Researcher: The target is the addiction module toxin RelE from Paenibacillus: MFKVIVYEDDQGYSPFEKFYNELDEKARTDKSARGLIKKLNYCIGILSEGGTRAGEKFTKHIQGKLWELRPDDHRVFFFLWNGNHIVLLHSFRKETKKTPKAEIEKAQRELEDWVSRHGH

The starting nanobody, numbered sequentially along its chain, is: EVQLVESGGGLVQAGGSLRLSCAASGFTSKNSNMGWYRQAPGKQRVVVASITRDGGTDYPDSVKGRFTISRDNAKNTVYLQMNSLKPEDTAVYYCAKMSLKRSIFEYHWGQGTQVTVSS

Backbone model:
Amino acid sequence: MFKVIVYEDDQGYSPFEKFYNELDEKARTDKSARGLIKKLNYCIGILSEGGTRAGEKFTKHIQGKLWELRPDDHRVFFFLWNGNHIVLLHSFRKETKKTPKAEIEKAQRELEDWVSRHGH
Amino acid sequence: EVQLVESGGGLVQAGGSLRLSCAASGFTSKNSNMGWYRQAPGKQRVVVASITRDGGTDYPDSVKGRFTISRDNAKNTVYLQMNSLKPEDTAVYYCAKMSLKRSIFEYHWGQGTQVTVSS
Repeated sequence: MFKVIVYEDDQGYSPFEKFYNELDEKARTDKSARGLIKKLNYCIGILSEGGTRAGEKFTKHIQGKLWELRPDDHRVFFFLWNGNHIVLLHSFRKETKKTPKAEIEKAQRELEDWVSRHGH
Repeated sequence: EVQLVESGGGLVQAGGSLRLSCAASGFTSKNSNMGWYRQAPGKQRVVVASITRDGGTDYPDSVKGRFTISRDNAKNTVYLQMNSLKPEDTAVYYCAKMSLKRSIFEYHWGQGTQVTVSS
């Protein structure tokens, strides 16, 4: 089992937590947001159980330690940390077949920031 | 404070049905993301059903159409209806609560209930 946590910058801001909370609030009144939060919770559950062993339906290796979780048309970047932790970085809506380089570079910067402040 | 107690497991013949229950205390299941997981001997624990705060559900392909998660808010209880059971469904079944709190996804687990499907 993996402990799933979310990235925070040095000011305590978490892009993923903001995204998740806004989506959860929208789901009270919006059917599309409700569908996405359902799939996201499901994919996070699979991730917490199997990590990167969850299979290509749910996860994909990007580069180095960076991976992506694949809830429907959204992607959530993450990496394995501290042996049994998964750190969720940020999410974006995928509009093309390939993950945009800018999103990968952002996720890589978030990963490096986390490690520089928390080690391991 | 959070407690989850599974019940309803047992021995059943292939093709049969079982209904698992998960009694929750220390929180209101109505406003919580919940799921059912199973663990077969020597294997990792895997999700077989999830339900969001708003009642949205999802299932892996292996159980889709056969398993149904539901919630009874008056009893603070979550259910898993399992139909058309197969020997491959033999496992310990766990109820779980999932929440995002202070940048941590927290999972709270029940004790599990054994389901055995004989051929």

Modeller: All structures and binding effects here are computed predictions, presumably reasonable guesses but not measurements.

Researcher: In the binder, R53 in CDR2 forms a salt bridge with target D24, while S103 in CDR3 hydrogen-bonds to target E8, E17 and the V6 backbone. Following R53→N/S103→F, how does binding compare with the start?

Modeller: It is predicted to be worse, so the start remains the parent sequence. The candidate has no reliable placement on the target. Losing the salt bridge may matter, but the two changes cannot be separated.

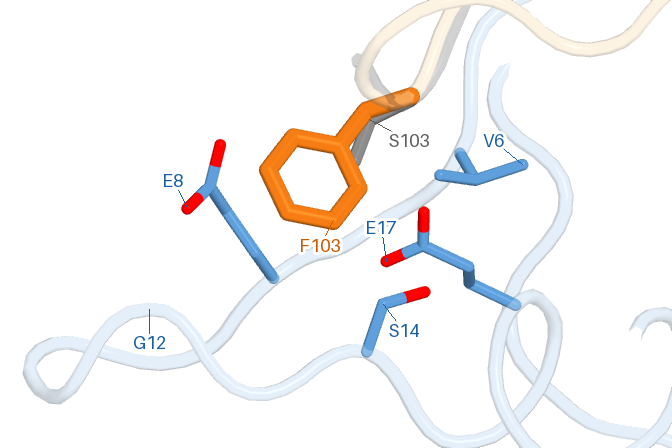
Binder S103→F, with the old side chain gray, the new one orange, and target V6, E8, G12, S14 and E17 blue. Throughout, dashed lines are the polar contacts of just the one model drawn; the discussion ignores those that don't recur across predictions.

Researcher: Binder I104 in CDR3 rests against target strand residues K3 and I5. What happens with I104→V?

Modeller: Predicted binding increases, and this becomes the parent sequence. Valine retains only the I5 contact. Meanwhile, target E49 switches from binder R45 to V47, and binder D58 stops packing against target K38. A smaller branched side chain may fit more easily beside the strand.

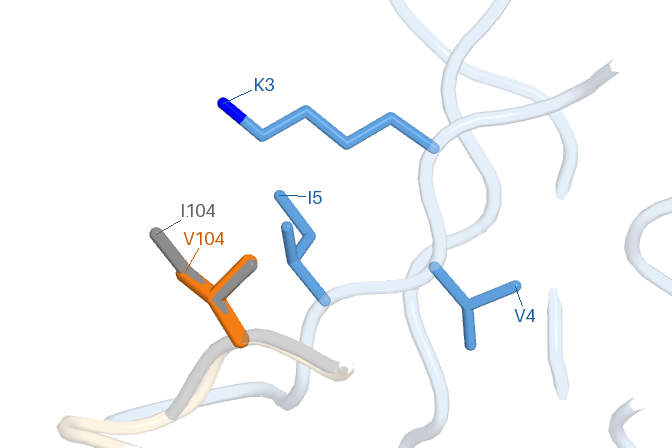
Binder I104→V beside target K3, V4 and I5.

Researcher: What is the expected outcome of N31→D? This binder CDR1 residue has no lasting contact with the target.

Modeller: Binding is likely impaired relative to the parent sequence. Aspartate finds no steady partner either, and packing is lost between binder V47 and target E49, and between binder R53 and target D24. The local contacts don't explain why.

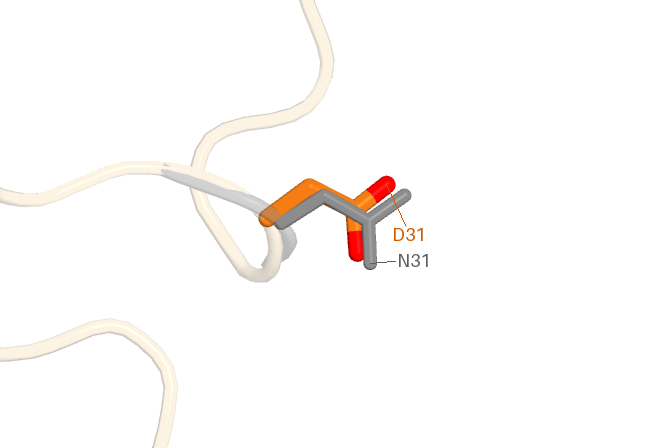
Binder N31→D, with no target residue near enough to draw.

Researcher: Binder N33 in CDR1 hydrogen-bonds to target helix residues Y20 and N41. Should N33→G count as a gain of binding?

Modeller: No, it is predicted to lose binding. Glycine only grazes N41. Binder M98 and Y107 gain packing, but V47 and T57 lose backbone hydrogen bonds. Removing the amide that links two target side chains is a plausible cause.

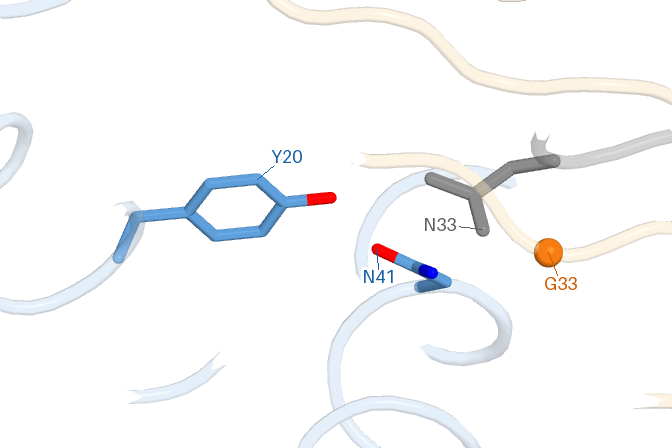
Binder N33→G with target Y20 and N41.

Researcher: Binder G56 in CDR2 just brushes target K38. Is G56→R a gain, a loss or a wash?

Modeller: A large predicted loss, with no dependable bound arrangement. Arginine probably needs more room than this site offers, and it would bring positive charge near target R34 and K38.

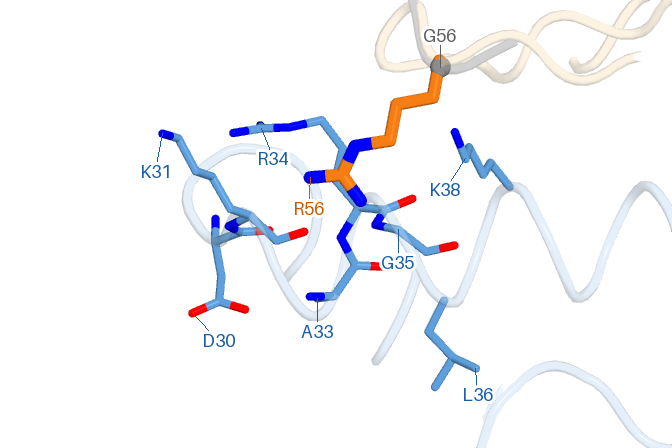
Binder G56→R laid onto the parent sequence's pose, near target residues including K31, R34, G35 and K38.

Researcher: Binder R53 pairs with target D24, though it also lies near the positive target R28. How does R53→T compare with the parent sequence?

Modeller: It is modelled to bind far worse, and its position on the target is uncertain. Threonine is short and neutral, so I infer that the lost salt bridge outweighs any relief from repulsion.

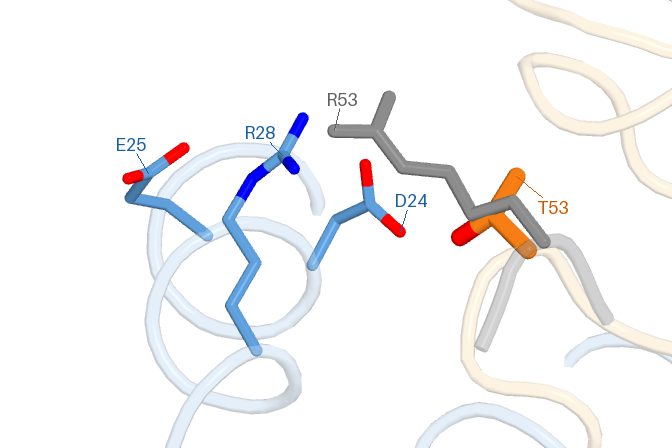
Binder R53→T laid onto the parent sequence's pose, with target D24, E25 and R28.

Researcher: Binder T52 in CDR2 lies against target K38. What does T52→Y do to binding?

Modeller: Computed binding decreases sharply, and no convincing complex emerges. Threonine sits close to a target helix, where a large aromatic ring may not fit.

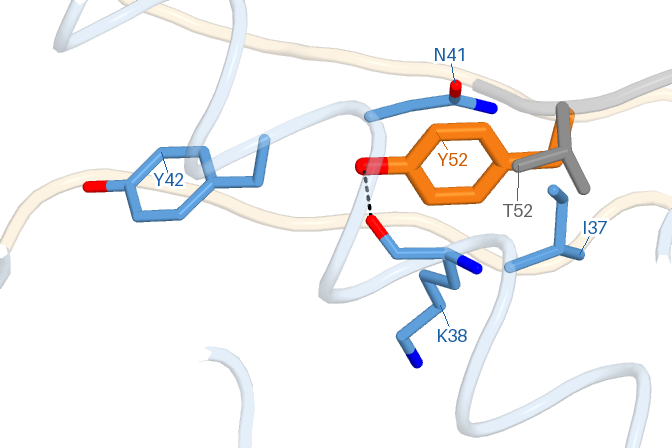
Binder T52→Y with target I37, K38, N41 and Y42.

Researcher: Binder F105 in CDR3 pairs its backbone with target V4 and nestles among target V4, V6, F16, Y20, I44 and L88. What should I expect from F105→M?

Modeller: Binding is likely to be severely impaired, and the new contacts cannot be trusted. Methionine is hydrophobic too, but its slim, flexible chain probably cannot fill this pocket between strands and helices as a flat ring does.

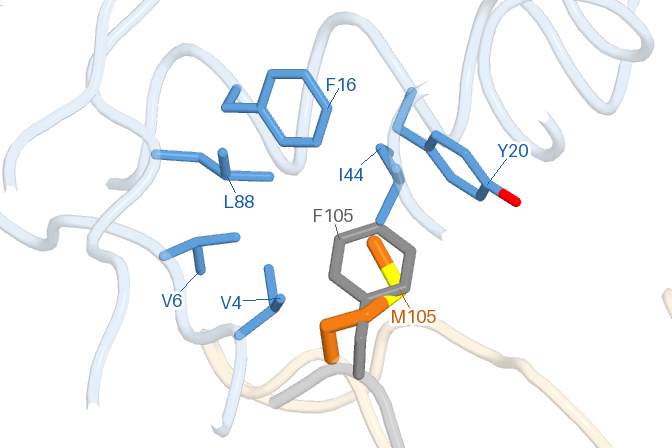
Binder F105→M among target V4, V6, F16, Y20, I44 and L88.

Researcher: Binder Y59 in CDR2 makes only glancing contact with target Y42. Does Y59→V gain binding?

Modeller: No, it loses binding in the prediction. Valine makes no consistent target contact, and binder V47 loses its hydrogen bond and packing with target E49. The effect may be indirect, with valine altering how this face of the nanobody sits.

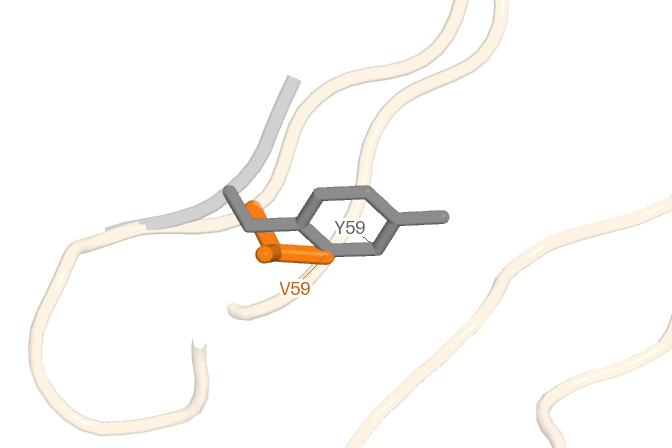
Binder Y59→V, with the old binder laid onto the new pose and no target residue close enough to draw.

Researcher: Binder Y59 skims target Y42, and binder S103 bonds to target E8, E17 and the V6 backbone. Quick check on Y59→A/S103→Y: gain, loss or wash?

Modeller: A predicted wash, so the parent sequence stays. Alanine still skims Y42. Binder Y103 keeps the backbone pairing, lies against target V6, E8, S14 and E17, and hydrogen-bonds to the target G12 backbone. There seems to be room for bulk here, although the two changes could be offsetting each other.

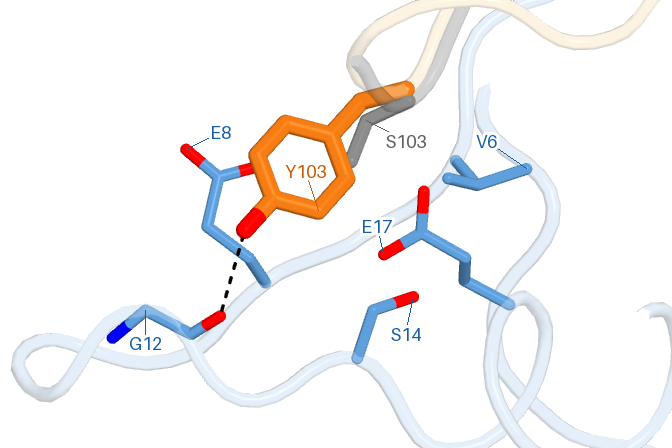
Binder S103→Y with target V6, E8, G12, S14 and E17.

Researcher: Binder L100 in CDR3 leans on target helix residues E17 and Y20. How does the binder compare after L100→I?

Modeller: It is predicted to bind far worse than the parent sequence, with no well-defined pose. Isoleucine branches closer to the backbone, which may be awkward with the binder seated as it is here.

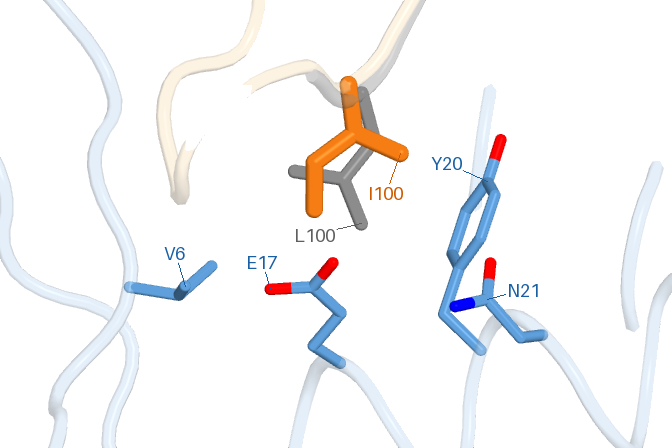
Binder L100→I with target V6, E17, Y20 and N21.

Researcher: Binder D58 in CDR2 forms a salt bridge with target K39 and touches target Y42. What happens with D58→N?

Modeller: Predicted binding stays about level, and the change is not kept. Asparagine retains the Y42 contact and hydrogen-bonds to the target K38 backbone, while binder T57 loses its bond to K38. The salt bridge goes too, suggesting that it is replaceable in this pose.

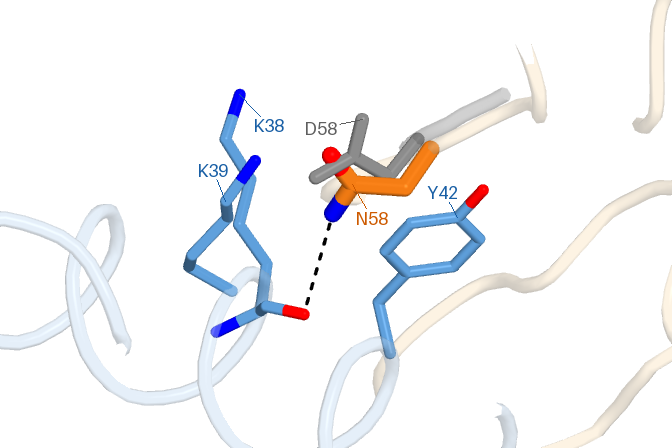
Binder D58→N with target K38, K39 and Y42.

Researcher: What is expected of D58→W, replacing that same partner of target K39 and Y42?

Modeller: Binding is likely much impaired, and the candidate cannot be placed with confidence. Since neutral asparagine is tolerated, tryptophan's bulk is a likelier cause than the missing charge.

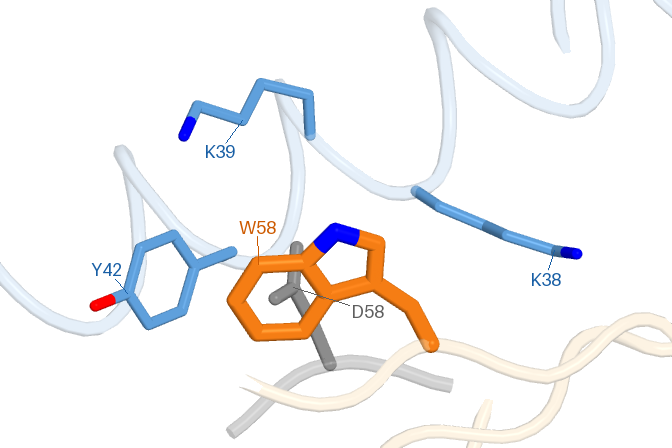
Binder D58→W with target K38, K39 and Y42.

Researcher: Binder D54 in CDR2 touches target A27 and R34, close to the negative target D24. Should D54→H be considered a gain of binding?

Modeller: Yes, it is predicted to gain, and it joins I104→V in the parent sequence. Histidine hydrogen-bonds to the target D24 backbone and rests against target R28, plausibly replacing repulsion with useful contact. The pose also shifts: binder N33 trades target Y20 and N41 for D24, binder V47 leaves target I46, and binder Y37 and Q44 meet target Y42 and F58, respectively.

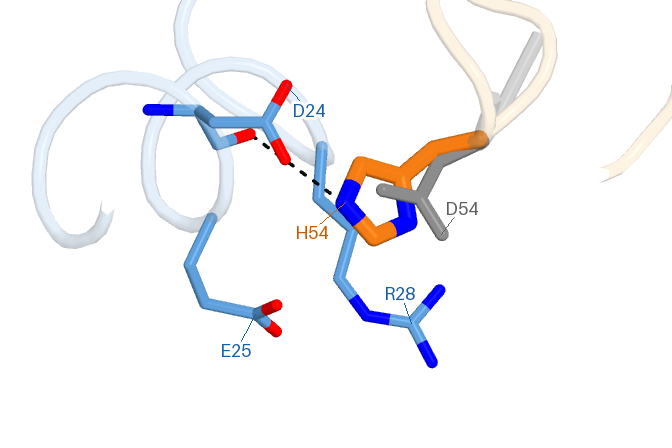
Binder D54→H with target D24, E25 and R28, the old binder laid onto the new pose.

Researcher: In this parent sequence, binder L100 still contacts target E17 and Y20. Is L100→I here a gain, a loss or a wash?

Modeller: A computed wash, so leucine stays. Isoleucine holds both contacts and also reaches target F16. The shifted pose may accommodate its branching, which shows how a substitution's predicted cost can depend on the rest of the binder.

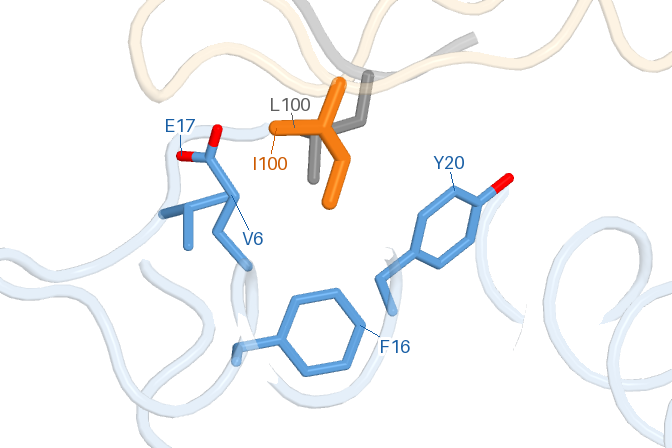
Binder L100→I with target V6, F16, E17 and Y20.

Researcher: Binder S103 still bonds to target V6, E8 and E17, and binder Y107 in CDR3 sits against target G45. How does S103→L/Y107→F compare?

Modeller: It is predicted to bind better, and both changes enter the parent sequence. Leucine keeps the backbone pairing and trades side-chain hydrogen bonds for packing against target V6, E8 and E17. Phenylalanine stays on G45, and binder T57 gains a backbone hydrogen bond to target R34. Broader nonpolar contact may help, but neither change can be credited alone.

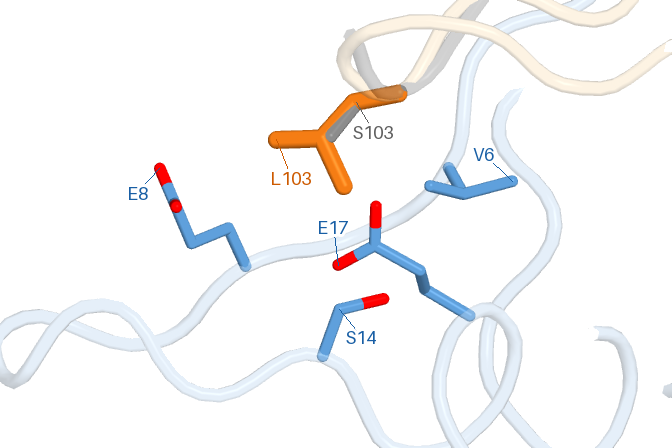
Binder S103→L with target V6, E8, S14 and E17.

Researcher: Binder D58 now touches target R34, G35 and K38, forming a salt bridge with K38. What happens on introducing D58→E?

Modeller: Predicted binding increases greatly, and the change is carried forward. Glutamate forms salt bridges with both target K38 and K39, packing against them and Y42. Its extra methylene probably supplies the reach. The pose shifts too, with binder N33 returning to target N41, and binder Y37 and R45 moving from target Y42 to E49.

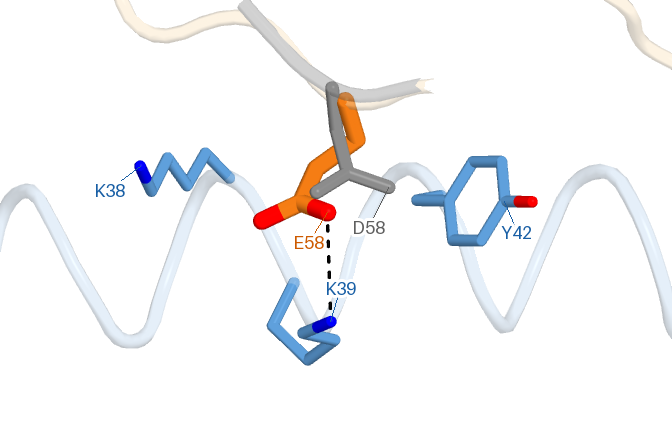
Binder D58→E with target K38, K39 and Y42, the old binder laid onto the new pose.

Researcher: Which candidate ranks best overall?

Modeller: The one carrying D54→H/D58→E/S103→L/I104→V/Y107→F. It is predicted to bind far better than the start, with a confidently modelled interface: EVQLVESGGGLVQAGGSLRLSCAASGFTSKNSNMGWYRQAPGKQRVVVASITRHGGTEYPDSVKGRFTISRDNAKNTVYLQMNSLKPEDTAVYYCAKMSLKRLVFEFHWGQGTQVTVSS

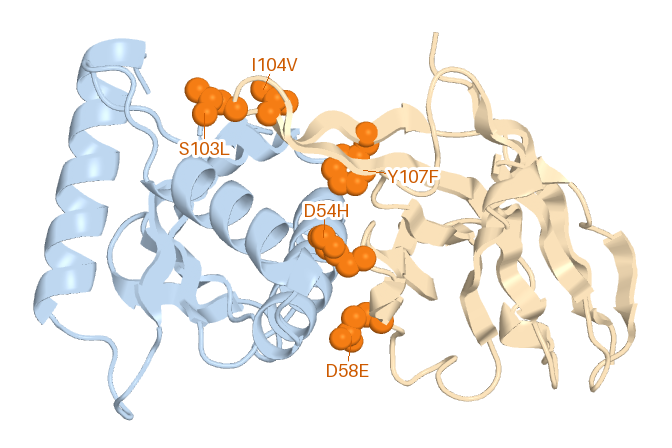
The whole final complex, with the target pale blue, the binder pale orange and side chains that differ from the start as orange spheres.

Researcher: What does this target want from a binder?

Modeller: The predictions favor a CDR3 that pairs its backbone with target V4 and V6 and places the aromatic ring of F105 in the hydrophobic pocket. Around that anchor, they favor a compact valine at binder position 104, leucine at 100, and L103 and F107 taken together.

Along the target helices, they favor matched polar groups: binder R53 and H54 at target D24, the amide of binder N33 at target N41, and a long acidic side chain at 58 reaching target K38 and K39. The binder framework adds contacts, with V47 and P60 on target Y42, R45 on target E49 and D61 on target K57.

They disfavor bulky replacements at binder positions 52 and 56, tryptophan at 58, and removing the amide at 33, the charge at 53 or the ring at 105. Even positions with little target contact, such as 31 and 59, can cost predicted binding, and a change as modest as L100→I needs reassessing whenever the pose moves.